Designing a minibinder against an Intrasporangium hemerythrin HHE cation binding domain protein

Target sequence: METRVATLHEIRATLHAEHEHLWRLIGAVRHAQGEDRRAELAALLRYLAVHEAAEEVAMHNAWVTDSTRERLDEEREIADVIERLVHAYALRGSVPEPDVPTSTDSDDEFLVILDQLERSLRDHSEAEENEEAPILAAELSPEQLGDLLRLLLMVREMAGDAASPVAGESFATMRLAAQREFKAAQRQVR

Starting binder sequence: MSSRRRRRRRRRRWKFRKLLLNVFEELKDLKKKMDDTDDEEKRKEYLKLMIDKISKILAEVDNAPSDEKNFPDPEKVAAFISALVKYLLS

All structures and binding effects here were predicted by computation, and none was measured.

1. The first variant made R17F and K28F in the binder's first helix. Arg17 had hydrogen-bonded to the backbone of target Val57 and Asn61, and Lys28 had formed a salt bridge with target Glu157. The pair was expected to help greatly and became the running best. Phe17 settled among target Ala58, Ala62, Asp147, Leu148 and Leu151, while Phe28 lay against target Met154 and Glu157. Burying nonpolar surface probably outweighed the lost polar bonds, though neither mutation could be credited alone.

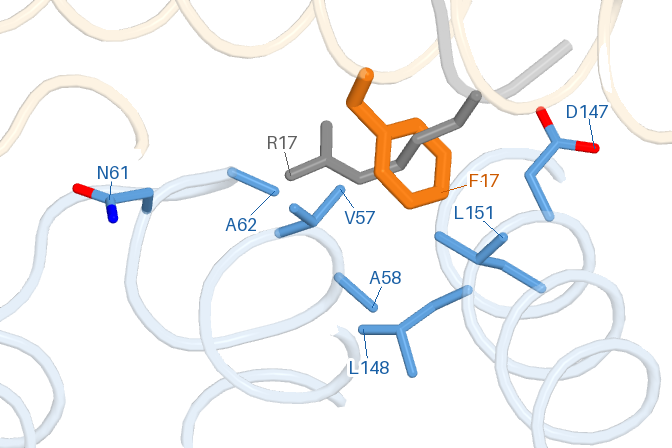
R17F near target Val57, Ala62, Leu148 and Leu151, with the old side chain gray, the new one orange and target residues blue. In every panel, a dashed line is a polar contact in that particular model; the description keeps to bonds found in a majority of the models.

2. R13K and E25L also fell in the first helix, where Arg13 had hydrogen-bonded to target Asn61 and Glu25 had paired with target Arg150. They were expected to hurt badly, and no reliable pose emerged. Leucine could not keep the salt bridge, and lysine offers fewer hydrogen bonds than arginine, so either loss may have mattered.

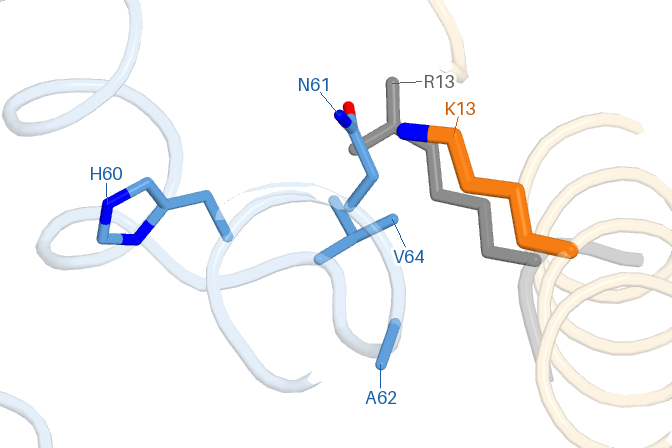
R13K beside target Asn61 and Val64.

3. F17R restored the original arginine in place of the buried ring, and V85I enlarged a third-helix residue resting on target Phe182. This variant was expected to hurt severely. Ile85 kept its contact, and Arg17 regained its backbone hydrogen bonds but did not reach target Leu148 or Leu151. Leaving those leucines uncovered was the likelier cost.

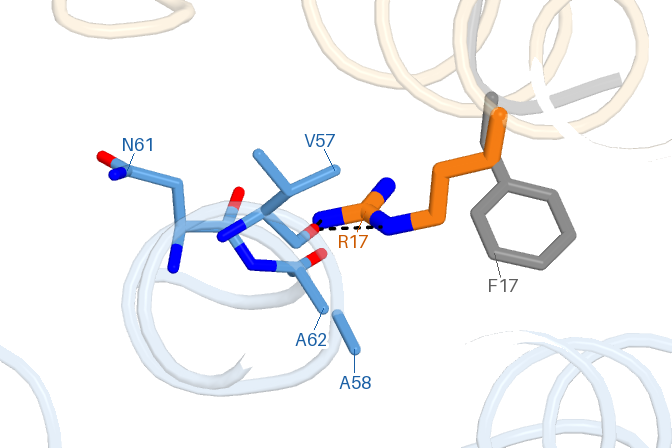
F17R near target Val57, Asn61 and Ala62, with the old binder laid onto the new pose.

4. E25Q removed the charge facing target Arg150, while L58H replaced a second-helix leucine that only grazed target Arg175. Together they were expected to hurt. Gln25 retained contact with target Met154 but lost the salt bridge, and His58 met target Phe182. Both the missing charge and a polar ring in nonpolar surroundings were plausible causes.

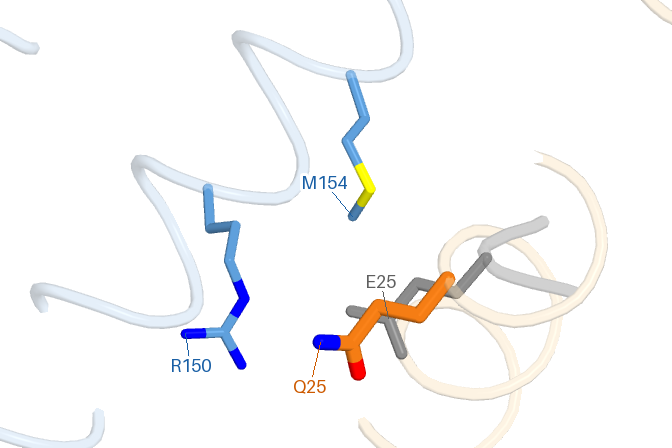
E25Q beside target Arg150 and Met154.

5. L21Y changed a first-helix leucine lying against target Asp147, Arg150 and Leu151, and E40W changed a second-helix residue with no lasting target contact. The combination was expected to hurt considerably. Trp40 stayed clear of the target. Tyr21 hydrogen-bonded to target Arg150 but left Leu151, and the binder's Glu25 lost its salt bridge, suggesting that the ring fitted poorly.

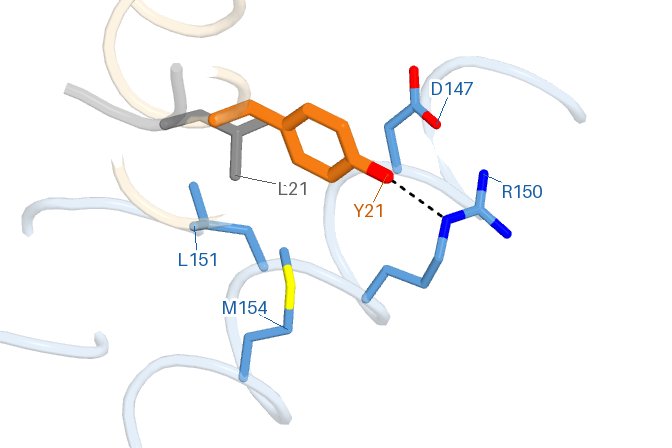
L21Y among target Asp147, Arg150, Leu151 and Met154.

6. L21K altered the same leucine, alongside I51V, which shortened a second-helix residue touching target Phe182 and Gln186. These mutations were expected to hurt. Val51 kept those neighbors, and Lys21 formed a salt bridge with target Asp147 but gave up Leu151. An exposed charge pair probably made a poor substitute for nonpolar packing.

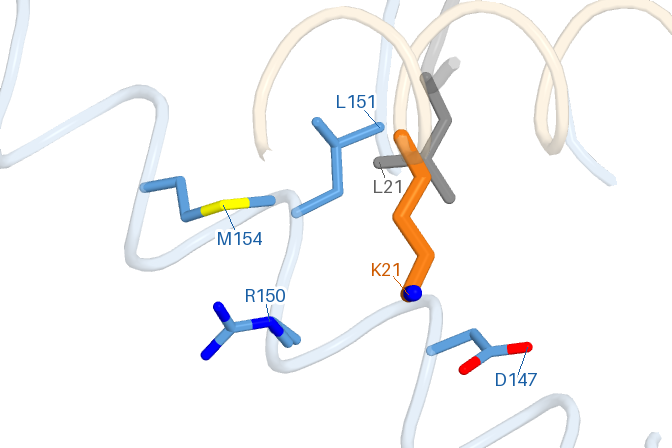
L21K near target Asp147, Arg150 and Leu151.

7. L21M put an unbranched side chain at that site, and A78V enlarged a third-helix alanine lying against target Phe171 and Met174. The change was expected to hurt a great deal. Met21 held target Leu151 but lost Arg150, while Val78 touched target Arg175 instead of the alanine's partners. Leucine's shape may have mattered as well as its hydrophobicity, or position 78 may have lacked room.

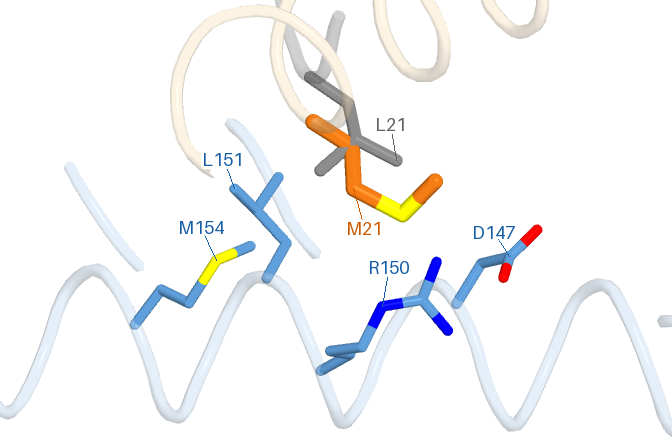
L21M near target Asp147, Arg150 and Leu151.

8. F28Y added a hydroxyl to the ring lying on target Met154 and Glu157, and K44H replaced a second-helix lysine touching target Val189. This pairing was expected to hurt. His44 still reached the valine, whereas Tyr28 kept only the glutamate. The more polar ring may have suited the site less well.

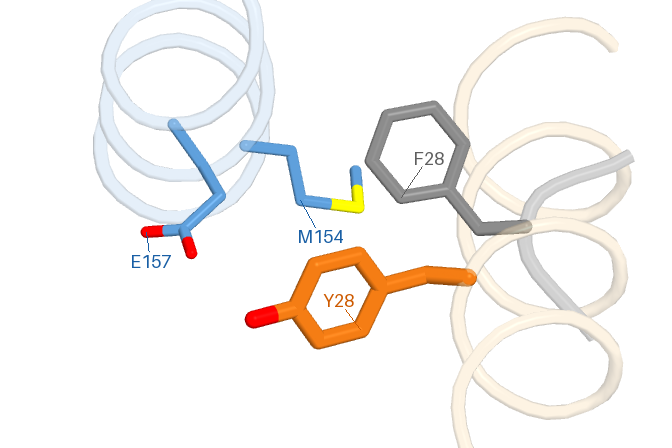
F28Y beside target Met154 and Glu157.

9. F28Y returned with D62P, which removed a second-helix aspartate paired with target Arg175. The variant was expected to hurt. This time Tyr28 stayed on target Met154 and hydrogen-bonded to Glu157, while Pro62 made no stable contact. Proline may have disturbed the helix, but tyrosine had now appeared in both setbacks, even with its packing intact here.

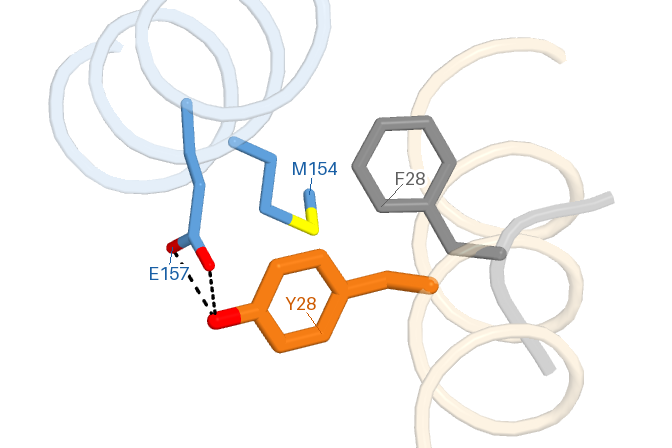
F28Y, from the variant with D62P, beside target Met154 and Glu157.

10. M50L changed a second-helix residue with no steady hold on the target, and A78F put a ring where alanine had met target Phe171 and Met174. They were expected to hurt. Leu50 remained out of contact, and Phe78 lay against target Gln179 and Phe182 instead. As with valine, the larger side chain apparently could not occupy the alanine's niche.

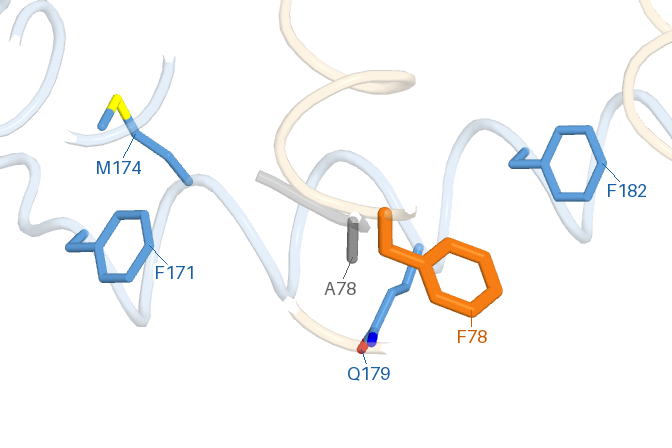
A78F among target Phe171, Met174, Gln179 and Phe182.

11. K44W replaced the lysine on target Val189, and A79Y enlarged a third-helix alanine that just brushed target Ser164 and Met174. The two were expected to hurt. Tyr79 reached target Ala49, Val50 and Ser164, but Trp44 left the valine and scarcely met target Arg190. That lost contact, or the tyrosine's bulk, could have offset the added packing.

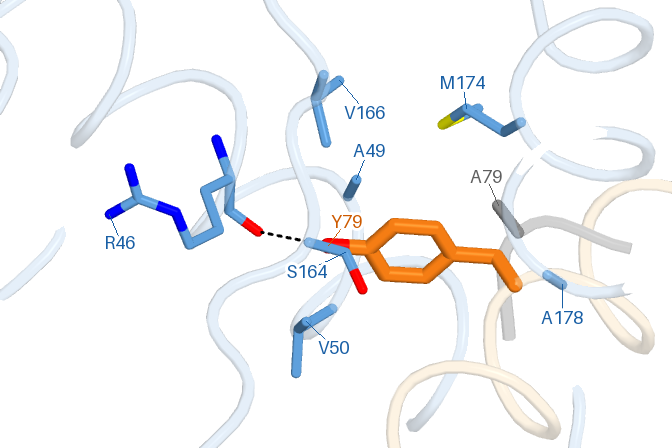
A79Y near target Ala49, Val50, Ser164 and Met174.

12. E40Y changed the noncontacting glutamate, and P74I replaced a proline at the start of the third helix that skimmed target Phe171. This variant was expected to hurt. Neither new residue engaged the target, so the contacts explained little. Proline often favors the start of a helix, and its loss may have loosened the binder.

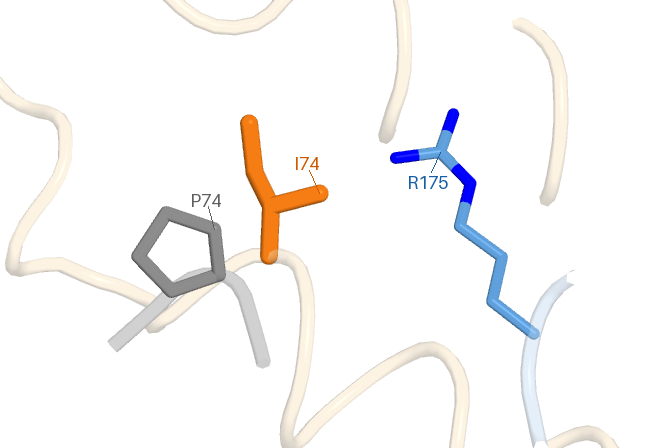
P74I near target Arg175.

13. K18Q neutralized a first-helix lysine paired with target Asp147, and V85T made the valine on target Phe182 polar. These were expected to hurt sharply. Neither Gln18 nor Thr85 held a steady contact, so the likely cost was losing a salt bridge and nonpolar packing together.

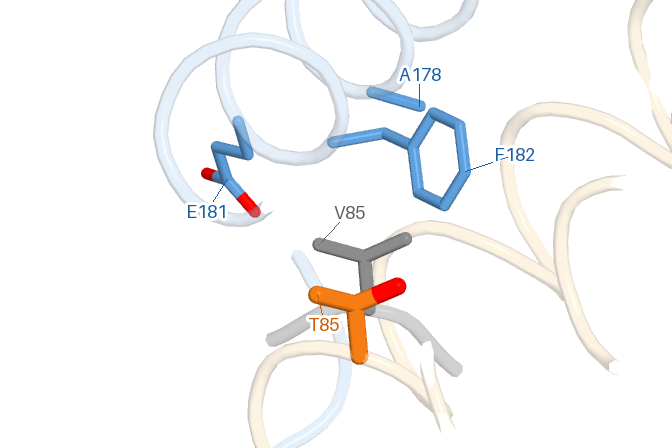
V85T near target Ala178, Glu181 and Phe182.

14. F17R again replaced the buried ring, now with F24M, at a first-helix position touching target Leu151 and Met154. The mutations were expected to hurt. Arg17 once more bonded to the target backbone without reaching the leucines, and Met24 kept only target Met154. Both withdrew from target Leu151, reinforcing its apparent importance.

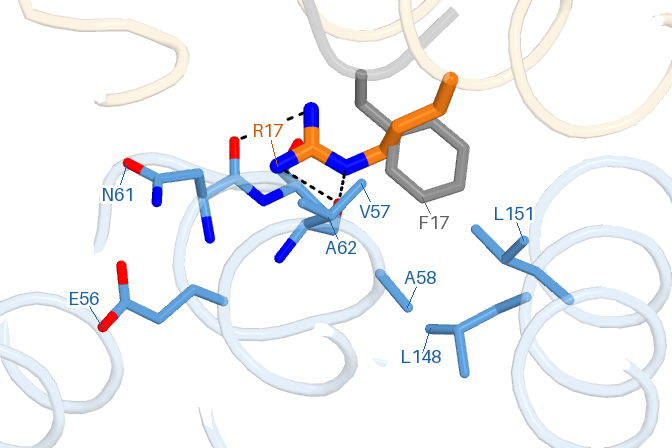
F17R near target Val57, Asn61, Ala62, Leu148 and Leu151.

15. F17P put proline at the same buried site, while A78S added a hydroxyl to the alanine facing target Phe171 and Met174. This was expected to hurt heavily, and the binder could not be placed with confidence. Proline probably both vacated the pocket and distorted the first helix, although the serine may have contributed.

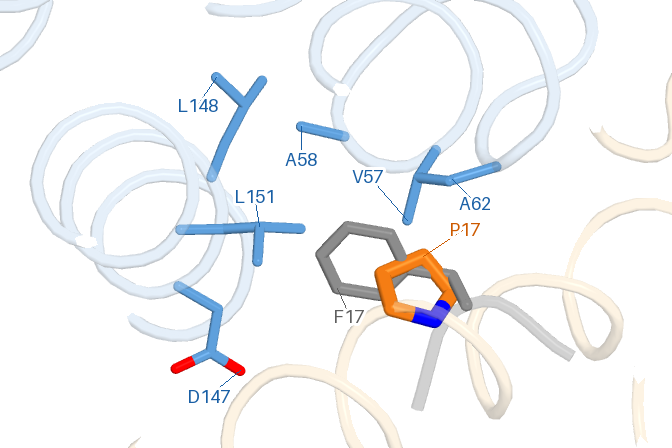
F17P near target Ala58, Ala62, Leu148 and Leu151.

16. E25M replaced the partner of target Arg150, and Y87D replaced a third-helix ring resting on target Met158. The pair was expected to hurt greatly, and its pose was too uncertain to interpret. The loss of the salt bridge may have been compounded by placing an acid near the target's Met158, Glu157 and Asp161.

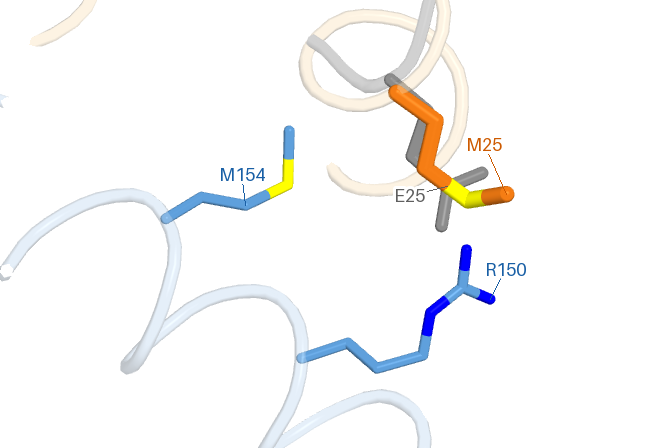
E25M beside target Arg150 and Met154, with the variant laid onto the earlier design's pose.

17. R10Q changed a first-helix arginine that touched target Trp63, bonded to the Val64 backbone and paired with Glu139. With it came I51V, at the residue on target Phe182 and Gln186. The variant was expected to make little difference, so the running best stood. Gln10 kept everything but the salt bridge, and Val51 kept its neighbors. That salt bridge therefore seemed dispensable, and the valine's apparent tolerance pointed to L21K as the cost in variant 6.

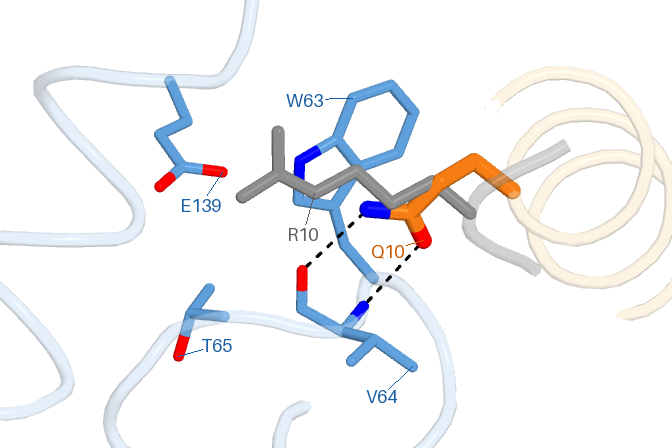
R10Q near target Trp63, Val64 and Glu139.

18. A79V enlarged the alanine brushing target Ser164 and Met174, and Y87F removed the hydroxyl from the ring on target Met158. Together they were expected to help substantially and became the running best. Val79 nestled against target Ala49, Val50, Ala53 and Arg175, while Phe87 spread over target Glu157, Met158 and Asp161. Compact nonpolar packing probably explained the gain, though the two contributions were not separated. The binder's Asp62 lost its salt bridge to target Arg175, as it had in several setbacks, so that bond appeared inessential.

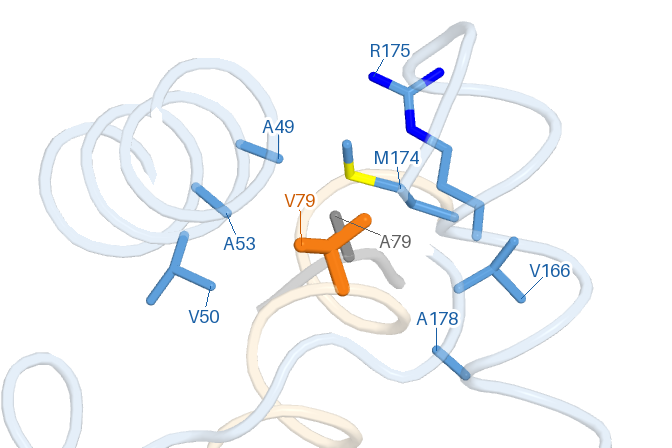
A79V near target Ala49, Val50, Ala53 and Arg175.

The best design overall carried R17F, K28F, A79V and Y87F. It was predicted to bind far better than the start, with a confidently modelled interface.

Final binder sequence: MSSRRRRRRRRRRWKFFKLLLNVFEELFDLKKKMDDTDDEEKRKEYLKLMIDKISKILAEVDNAPSDEKNFPDPEKVAVFISALVKFLLS

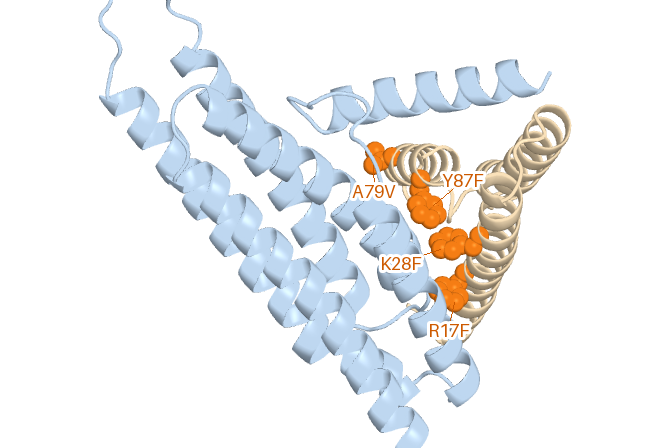
The final complex, with the target pale blue, the binder pale orange and the side chains that differ from the start as orange spheres.

The predictions favored nonpolar cover for the target's Leu148, Leu151, Met154 and Met158, supplied by the binder's Phe17, Leu21, Phe24, Phe28 and Phe87. On the third helix they favored a compact valine at 79 against target Ala49, Val50 and Ala53, with Ala78 left small and Val85 on target Phe182. Binder Phe80 and Trp14 also packed extensively but were never varied. The charges that looked worth keeping were binder Glu25 opposite target Arg150 and, on thinner evidence, binder Lys18 opposite target Asp147. Binder positions 10 and 51 appeared more forgiving.

The predictions disfavored arginine or proline at binder position 17, every tested replacement of Leu21, Glu25 or Ala78, tyrosine at 28 or 79, and aspartate at 87. Because every mutation came with a partner, these preferences remained inferences. In general, a new hydrogen bond or salt bridge was not expected to repay the loss of well-fitted nonpolar packing.